# A nanobody against a SpoIIAA-like protein

An arginine, long and positively charged, sits near one end of a helical stretch in the target, a SpoIIAA-like protein from Pontibacter. The site also includes alanines, glutamates and another arginine along that helix, plus neighboring loops and a strand. Every structure and outcome described here is computed, not measured.

Target sequence: MVLHDNIIRLDYNPATDILETSMPDVTHFMLPEVKVCLDVIVTNIRNYDIKKLLLDASNSVIEMEEDDEAYKAIAMKFGMDLMGTRLKRIARVESTNARREAKSAEVRQQANLPMEFRNFSSRDEAMSWLLEMQVA

Starting nanobody: EVQLLESGGGEVQPGGSLRLSCAASGFPVRGSLMSWYRQAPGKQREWVSVISSGGNIDYAESVKGRFTISRDNAKNTLYLQMSSLRAEDTAVYYCAKFDYNGRTIKAYWGQGTLVTVKP

Predicted structure:
Amino acid sequence: MVLHDNIIRLDYNPATDILETSMPDVTHFMLPEVKVCLDVIVTNIRNYDIKKLLLDASNSVIEMEEDDEAYKAIAMKFGMDLMGTRLKRIARVESTNARREAKSAEVRQQANLPMEFRNFSSRDEAMSWLLEMQVA
Amino acid sequence: EVQLLESGGGEVQPGGSLRLSCAASGFPVRGSLMSWYRQAPGKQREWVSVISSGGNIDYAESVKGRFTISRDNAKNTLYLQMSSLRAEDTAVYYCAKFDYNGRTIKAYWGQGTLVTVKP
């Protein structure tokens, strides 16, 4: 069922307990917009007690420039907010912007998440990994 | 165990060419996010090139058009083909892998290979 359909689309399947995020078109995000999108995701994870997240970033372009500290703060806040949920797995589908993927990985080395996080090059691989986990 | 071993560095004249190799073990280079970095004497390490898990490629502006990143999945090796070398390319070159497994991102680095471009 579709929970949100604006800049990002949130589609929740209660049978698998997977929240899927997607963007229908290539979307350029400034860091404040990234924060808003992550806050919406956290709110729905909390409200529906969701255990599995597919974070499809394949259509996103994040404009980080030289603001590593702001990006790190957003990632830390996301992790802190998720501590108040029962989320167990995050599968991220990477964007096609290889330079941003390298920069993001370099910056995020210092940020911890409270659950398993894996990065995939395809939605199908990400979904398969989430489906391996049975919900209690 | 993840290991990265760089080779192919050496001395070269301006305008010359070298090919750097990064032999990987403990994981397949196919489908891995891997990068080349370099560190010149007295400078901070800087990013040079990347190949993403999905095979997308990019370069730092200072090397674009002169350097080519590639991989040979059968040999499990990442390459950096360098041409039109300049004195400012003198540095220790490192390959790196970023692993998105578990609750943190772990970086693996090789020991580096020295490239010297004679002035």

Numbering runs sequentially along each chain and follows no antibody scheme. Each trial changes the baseline, meaning the best nanobody so far.

## The CDR loops along the helix and its flanks

What happens with Asn56Asp/Arg103Lys, when Asn56 in CDR2 rests on target Thr96 and Arg103 in CDR3 lies along target Leu113, Pro114 and Met115? The pair is computed to be unfavorable. No reliable pose emerges, so contacts cannot explain the result, and neither change can be singled out.

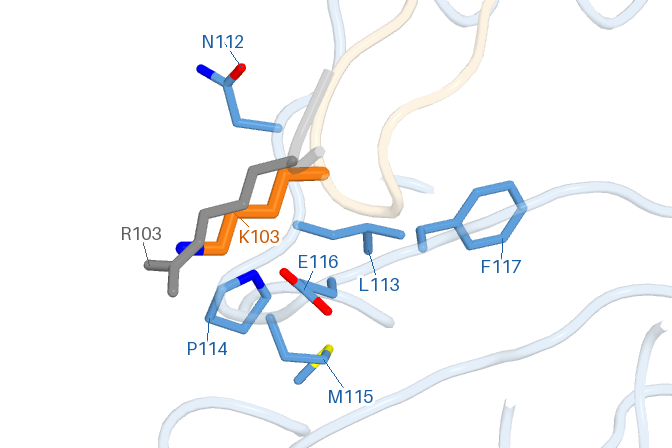
Arg103Lys overlaid on the baseline pose near target Leu113, Pro114 and Met115, with the old side chain gray, the new one orange and target residues blue. These views use one predicted model apiece and draw its polar contacts as dashes; the text counts only contacts that most of the models share.

Leu33 in CDR1 touches target Glu101, and Ile105 in CDR3 touches target Arg108 and Gln109, so how does Leu33Phe/Ile105Leu fare? It is inferior by the score. The variant cannot be placed with confidence. Both positions stay hydrophobic, which suggests that size or shape matters at one or both.

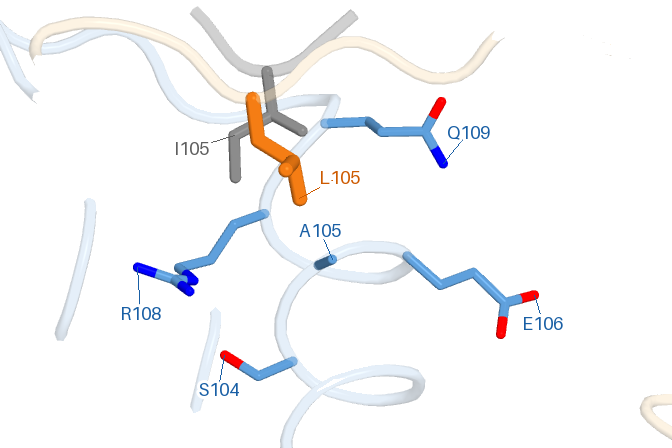
Ile105Leu overlaid on the baseline pose near target Arg108 and Gln109.

What does Ser52Thr do in CDR2, where the serine sits against target Ala98? The modelled interaction gets stronger, and this variant becomes the baseline. Thr52 keeps that contact, reaches target Glu101 and hydrogen-bonds to target Glu94. Target Arg99 gains a salt bridge from binder Asp58 and a hydrogen bond from the backbone of binder Tyr59, although the binder's positive Lys64 also comes close. The added methyl group may help seat CDR2 against the helix.

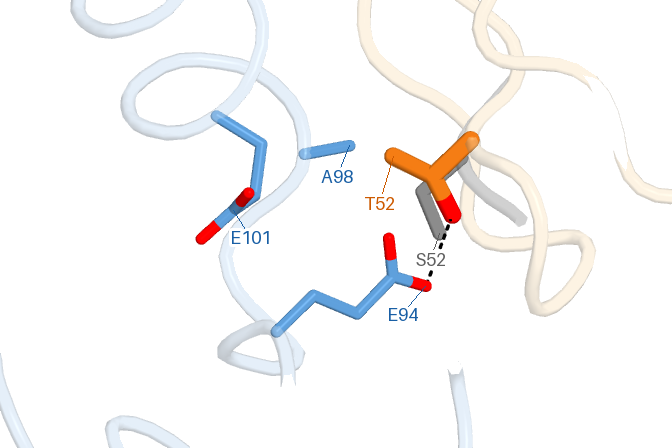
Ser52Thr with target Glu94, Ala98 and Glu101.

How about Gly54Asn/Asn56Asp, where the glycine backbone hydrogen-bonds to target Glu94 and the asparagine meets target Thr96? The pair is predicted to be strongly deleterious, and it yields no trustworthy pose. The loop may need glycine's flexibility, or a negative charge may be unwelcome near Glu94. Both trials containing Asp56 lose ground, but neither isolates it.

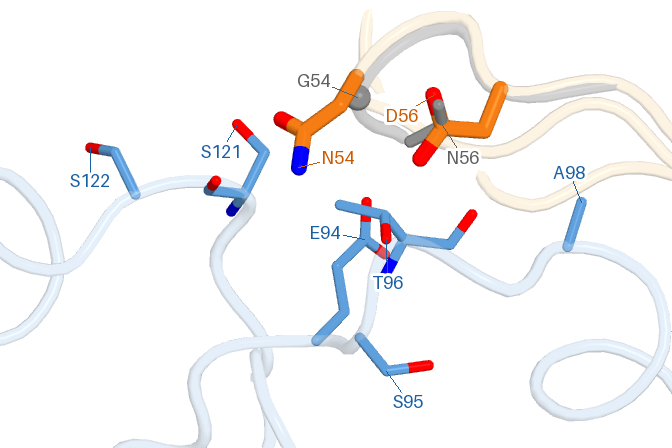
Gly54Asn/Asn56Asp overlaid on the baseline pose near target Glu94 and Thr96.

What follows when Leu33Asn alone replaces the leucine lying against target Glu101? The variant is far inferior by the score. Its placement is uncertain, but a polar amide plausibly makes a poor substitute for leucine against the carbon stem of the glutamate.

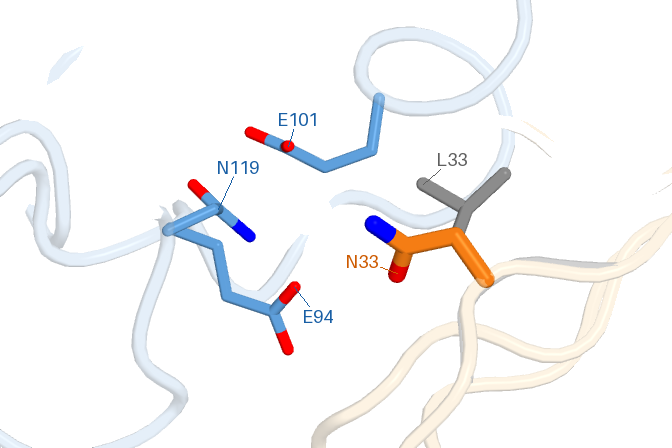
Leu33Asn overlaid on the baseline pose near target Glu94, Glu101 and Asn119.

## CDR3 around target Arg108 and Gln109

What is the effect of Ile105Gly, which removes the side chain resting on target Arg108 and Gln109? The modelled interface improves, and the change is carried forward. Gly105 only grazes those residues, but binder Tyr100 now hydrogen-bonds to the backbones of target Glu101 and Ala105, and binder Leu33 also reaches that alanine. Binder Thr52 loses its bond to target Glu94. Less bulk or more backbone freedom probably lets CDR3 settle against the helix.

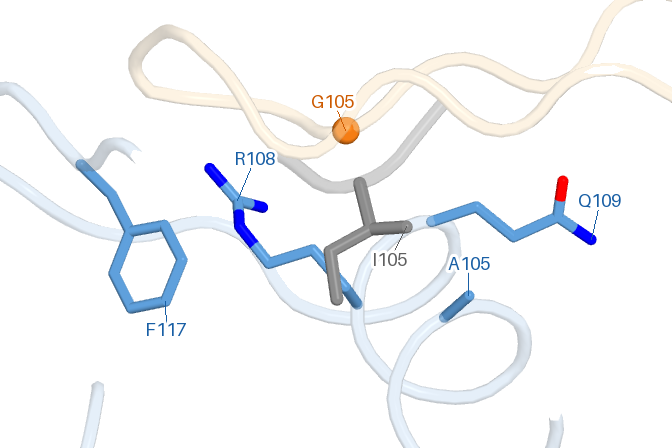
Ile105Gly with target Ala105, Arg108 and Gln109.

With that glycine hardly meeting target Arg108 and Gln109, what does Gly105Tyr do? It is computed to be unfavorable. The tyrosine contacts target Ala105, Arg108 and Gln109 and makes a backbone bond with target Gln110. Despite further polar gains elsewhere, binder Tyr100 loses its new hydrogen bonds, and binder Tyr37 loses its bond to target Glu106. The ring seems to gain its contacts at its neighbors' expense.

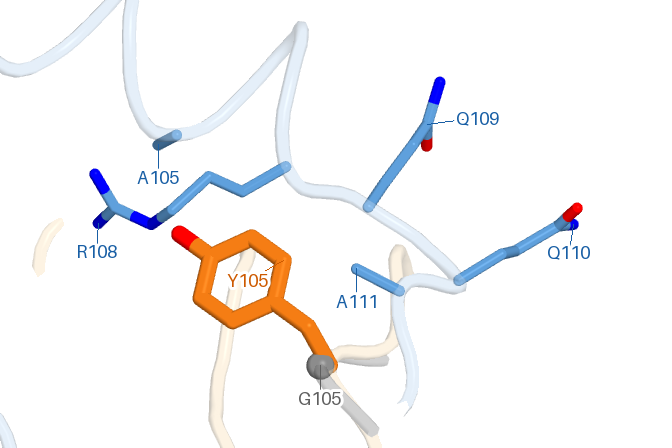
Gly105Tyr with target Ala105, Arg108, Gln109 and Gln110.

How does Tyr59Phe/Tyr100Gln compare, given that Tyr59 bonds to target Arg99 through its backbone, while Tyr100 bonds to the helix and touches target Ser104, Ala105, Arg108, Phe117 and Asn119? The pair is predicted to be beneficial, and both changes join the baseline. Phe59 keeps the backbone bond, and Gln100 still touches target Ala105, Arg108 and Asn119. Binder Glu61 gains a salt bridge to target Arg99, and binder Thr104 meets target Asn112. A slimmer, flexible side chain may fit better between helix and strand, though the credit cannot be divided.

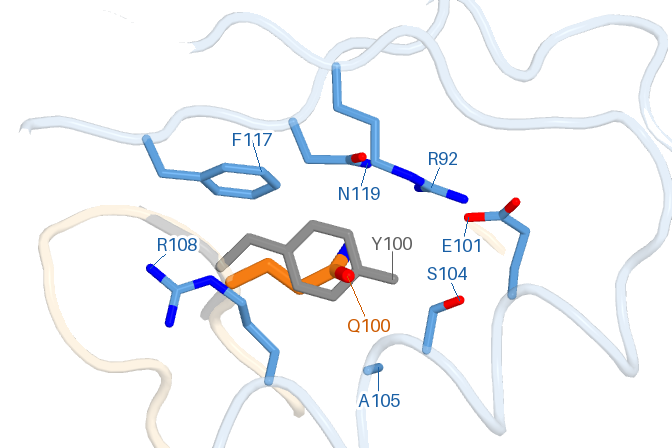
Tyr100Gln with target Ala105, Arg108, Phe117 and Asn119.

What comes of Phe98Tyr, which adds a hydroxyl to the ring covering target Ala105, Glu106 and Gln109? It is predicted to be neutral, and the baseline keeps phenylalanine. The ring has the same partners, which may be why it is tolerated even though binder Tyr37, Trp47 and Glu61 lose contacts.

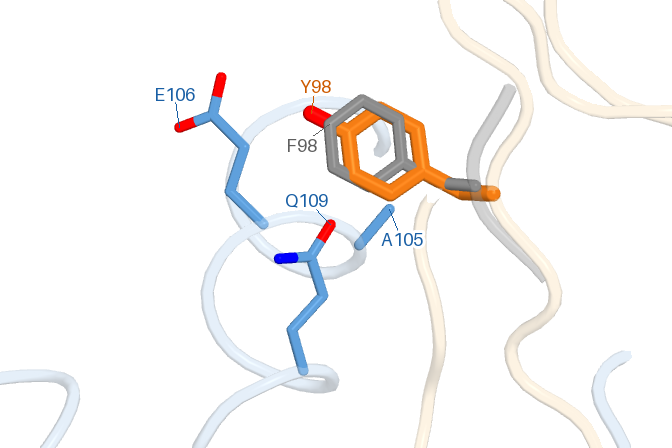
Phe98Tyr with target Ala105, Glu106 and Gln109.

Binder Asn101 touches target Arg118 and bonds to the backbone of target Asn119, while Gly105 now shares a backbone hydrogen bond with target Arg108. What does Asn101Gln/Gly105Asp bring? The modelled interaction gets weaker. Asp105 forms a salt bridge with Arg108, but Gln101 loses the Asn119 bond, and binder Gln100 trades its helix contacts for a backbone bond to Asn119. The charge pair apparently fails to make up for a rearranged loop, and either change could be responsible.

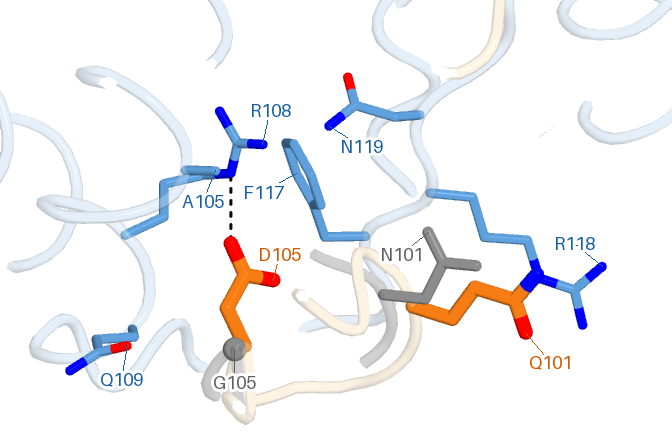
Asn101Gln/Gly105Asp with target Arg108, Gln109, Arg118 and Asn119.

What about Gly105Tyr/Ala107Asn, at residues whose backbones bond to target Arg108 and Gln109, respectively? The modelled interface deteriorates sharply. Tyr105 touches target Arg108, Gln109 and Phe117, and Asn107 hydrogen-bonds to Gln109, but both original backbone bonds disappear. Binder Gln100 also loses its bond to Arg108, and binder Glu61 its salt bridge. The new side-chain contacts appear to be a poor exchange.

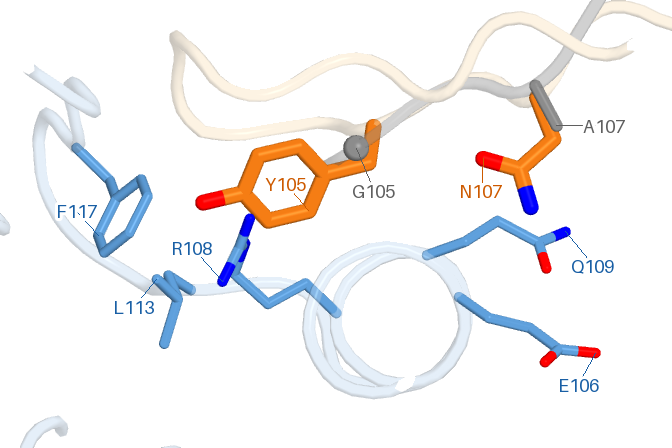
Gly105Tyr/Ala107Asn with target Arg108, Gln109 and Phe117.

How does Gly105Tyr alone fare on this baseline, where the glycine bonds to target Arg108? It is predicted to be deleterious. The tyrosine leans on target Arg108 and Gln109 without that bond, and binder Gln100 loses its hold on target Ala105 and Arg108, again suggesting crowding. The loss is milder than in the preceding trial, so Ala107Asn probably adds harm there.

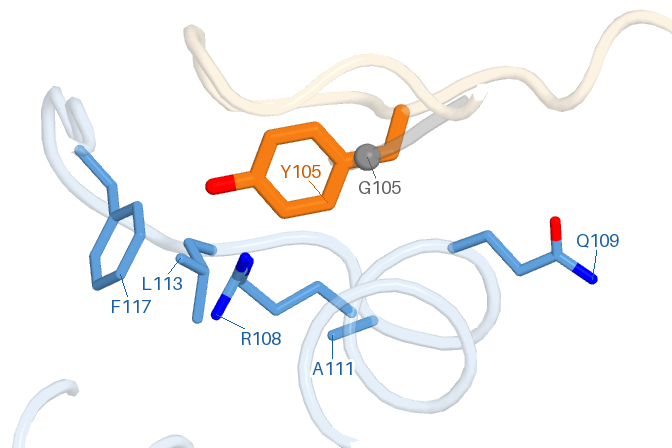
Gly105Tyr with target Arg108, Gln109 and Phe117.

## CDR2 at target Arg99

What happens when Asp58Tyr replaces the aspartate that touches target Ala98 and forms a salt bridge with target Arg99? The change is computed to be highly unfavorable. No dependable pose results, but tyrosine cannot supply the negative charge, and its bulk may also interfere.

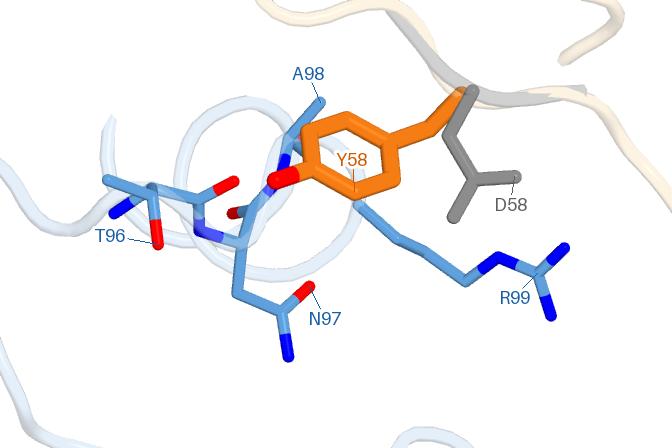
Asp58Tyr overlaid on the baseline pose near target Ala98 and Arg99.

## CDR3 beside the target's loop and strand

Binder Arg103 hydrogen-bonds with target Arg108, Leu113 and Pro114 and lies against target Met115, so what does Arg103Leu do? The modelled interaction gets weaker. Leucine retains only the Met115 contact, and binder Phe98 and Gln100 lose some packing against the helix. Arginine's reach and hydrogen-bond donors probably suit the target's exposed backbone in a way that a purely nonpolar side chain cannot.

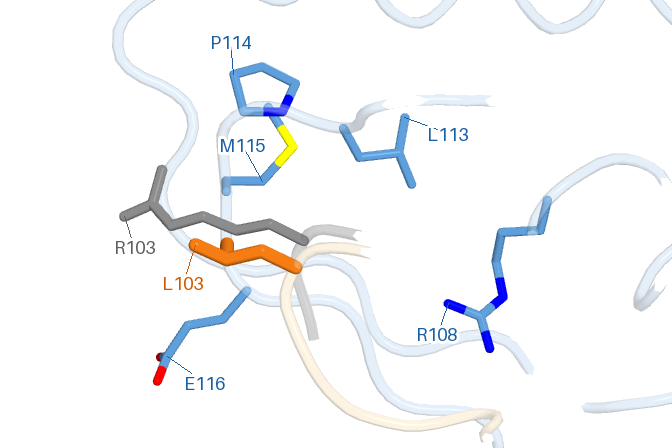
Arg103Leu with target Arg108, Leu113, Pro114 and Met115.

What results from Gln100Phe, where the glutamine contacts target Ala105, Arg108 and Asn119? The variant is inferior by the score. The ring adds contacts with target Ser104 and Phe117, but binder Gly105 loses its backbone bond with Arg108. This fits the idea that an aromatic ring here, whether phenylalanine or tyrosine, hinders the seating of CDR3.

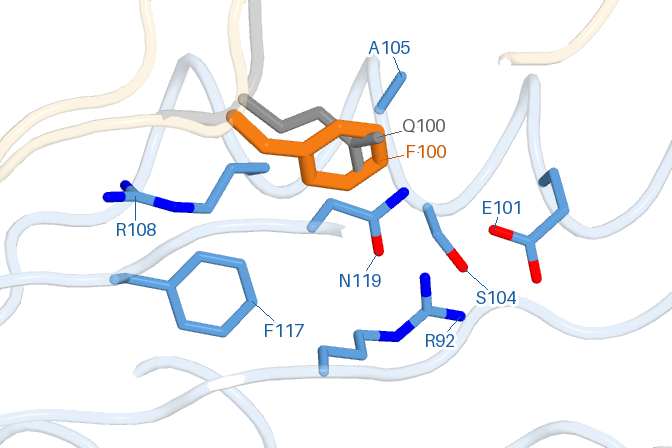
Gln100Phe with target Ser104, Ala105, Arg108, Phe117 and Asn119.

## The whole interface

The best design carries Ser52Thr/Tyr59Phe/Tyr100Gln/Ile105Gly. It is far superior to the start by the score, and its interface is predicted with moderate confidence.

Final nanobody: EVQLLESGGGEVQPGGSLRLSCAASGFPVRGSLMSWYRQAPGKQREWVSVITSGGNIDFAESVKGRFTISRDNAKNTLYLQMSSLRAEDTAVYYCAKFDQNGRTGKAYWGQGTLVTVKP

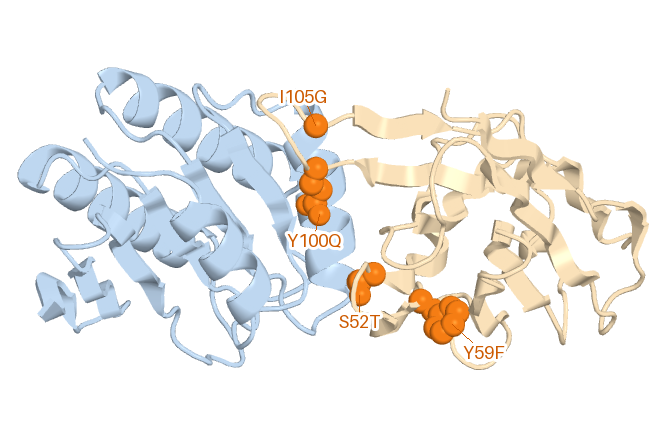
The final complex, with the target pale blue, the binder pale orange and side chains that differ from the start as orange spheres.

Around target Ala98 and Arg99, the predictions favor a binder with threonine at 52 and a negatively charged aspartate at 58, supported by Glu61. Along the helix, they favor leucine at binder position 33 and accept either phenylalanine or tyrosine at 98. Around target Arg108, they favor a CDR3 that bonds through its backbone, with flexible glutamine at 100, glycine at 105 and arginine at 103 reaching the target's loop.

The predictions argue against asparagine at binder position 33, tyrosine at 58, phenylalanine at 100, leucine at 103 and bulk at 105. They also lean toward keeping binder Gly54, Asn56, Asn101 and Ala107, although that evidence comes only from paired changes. On this target, extra side-chain contacts in CDR3 tend not to pay in the models when they cost the loop its backbone hydrogen bonds.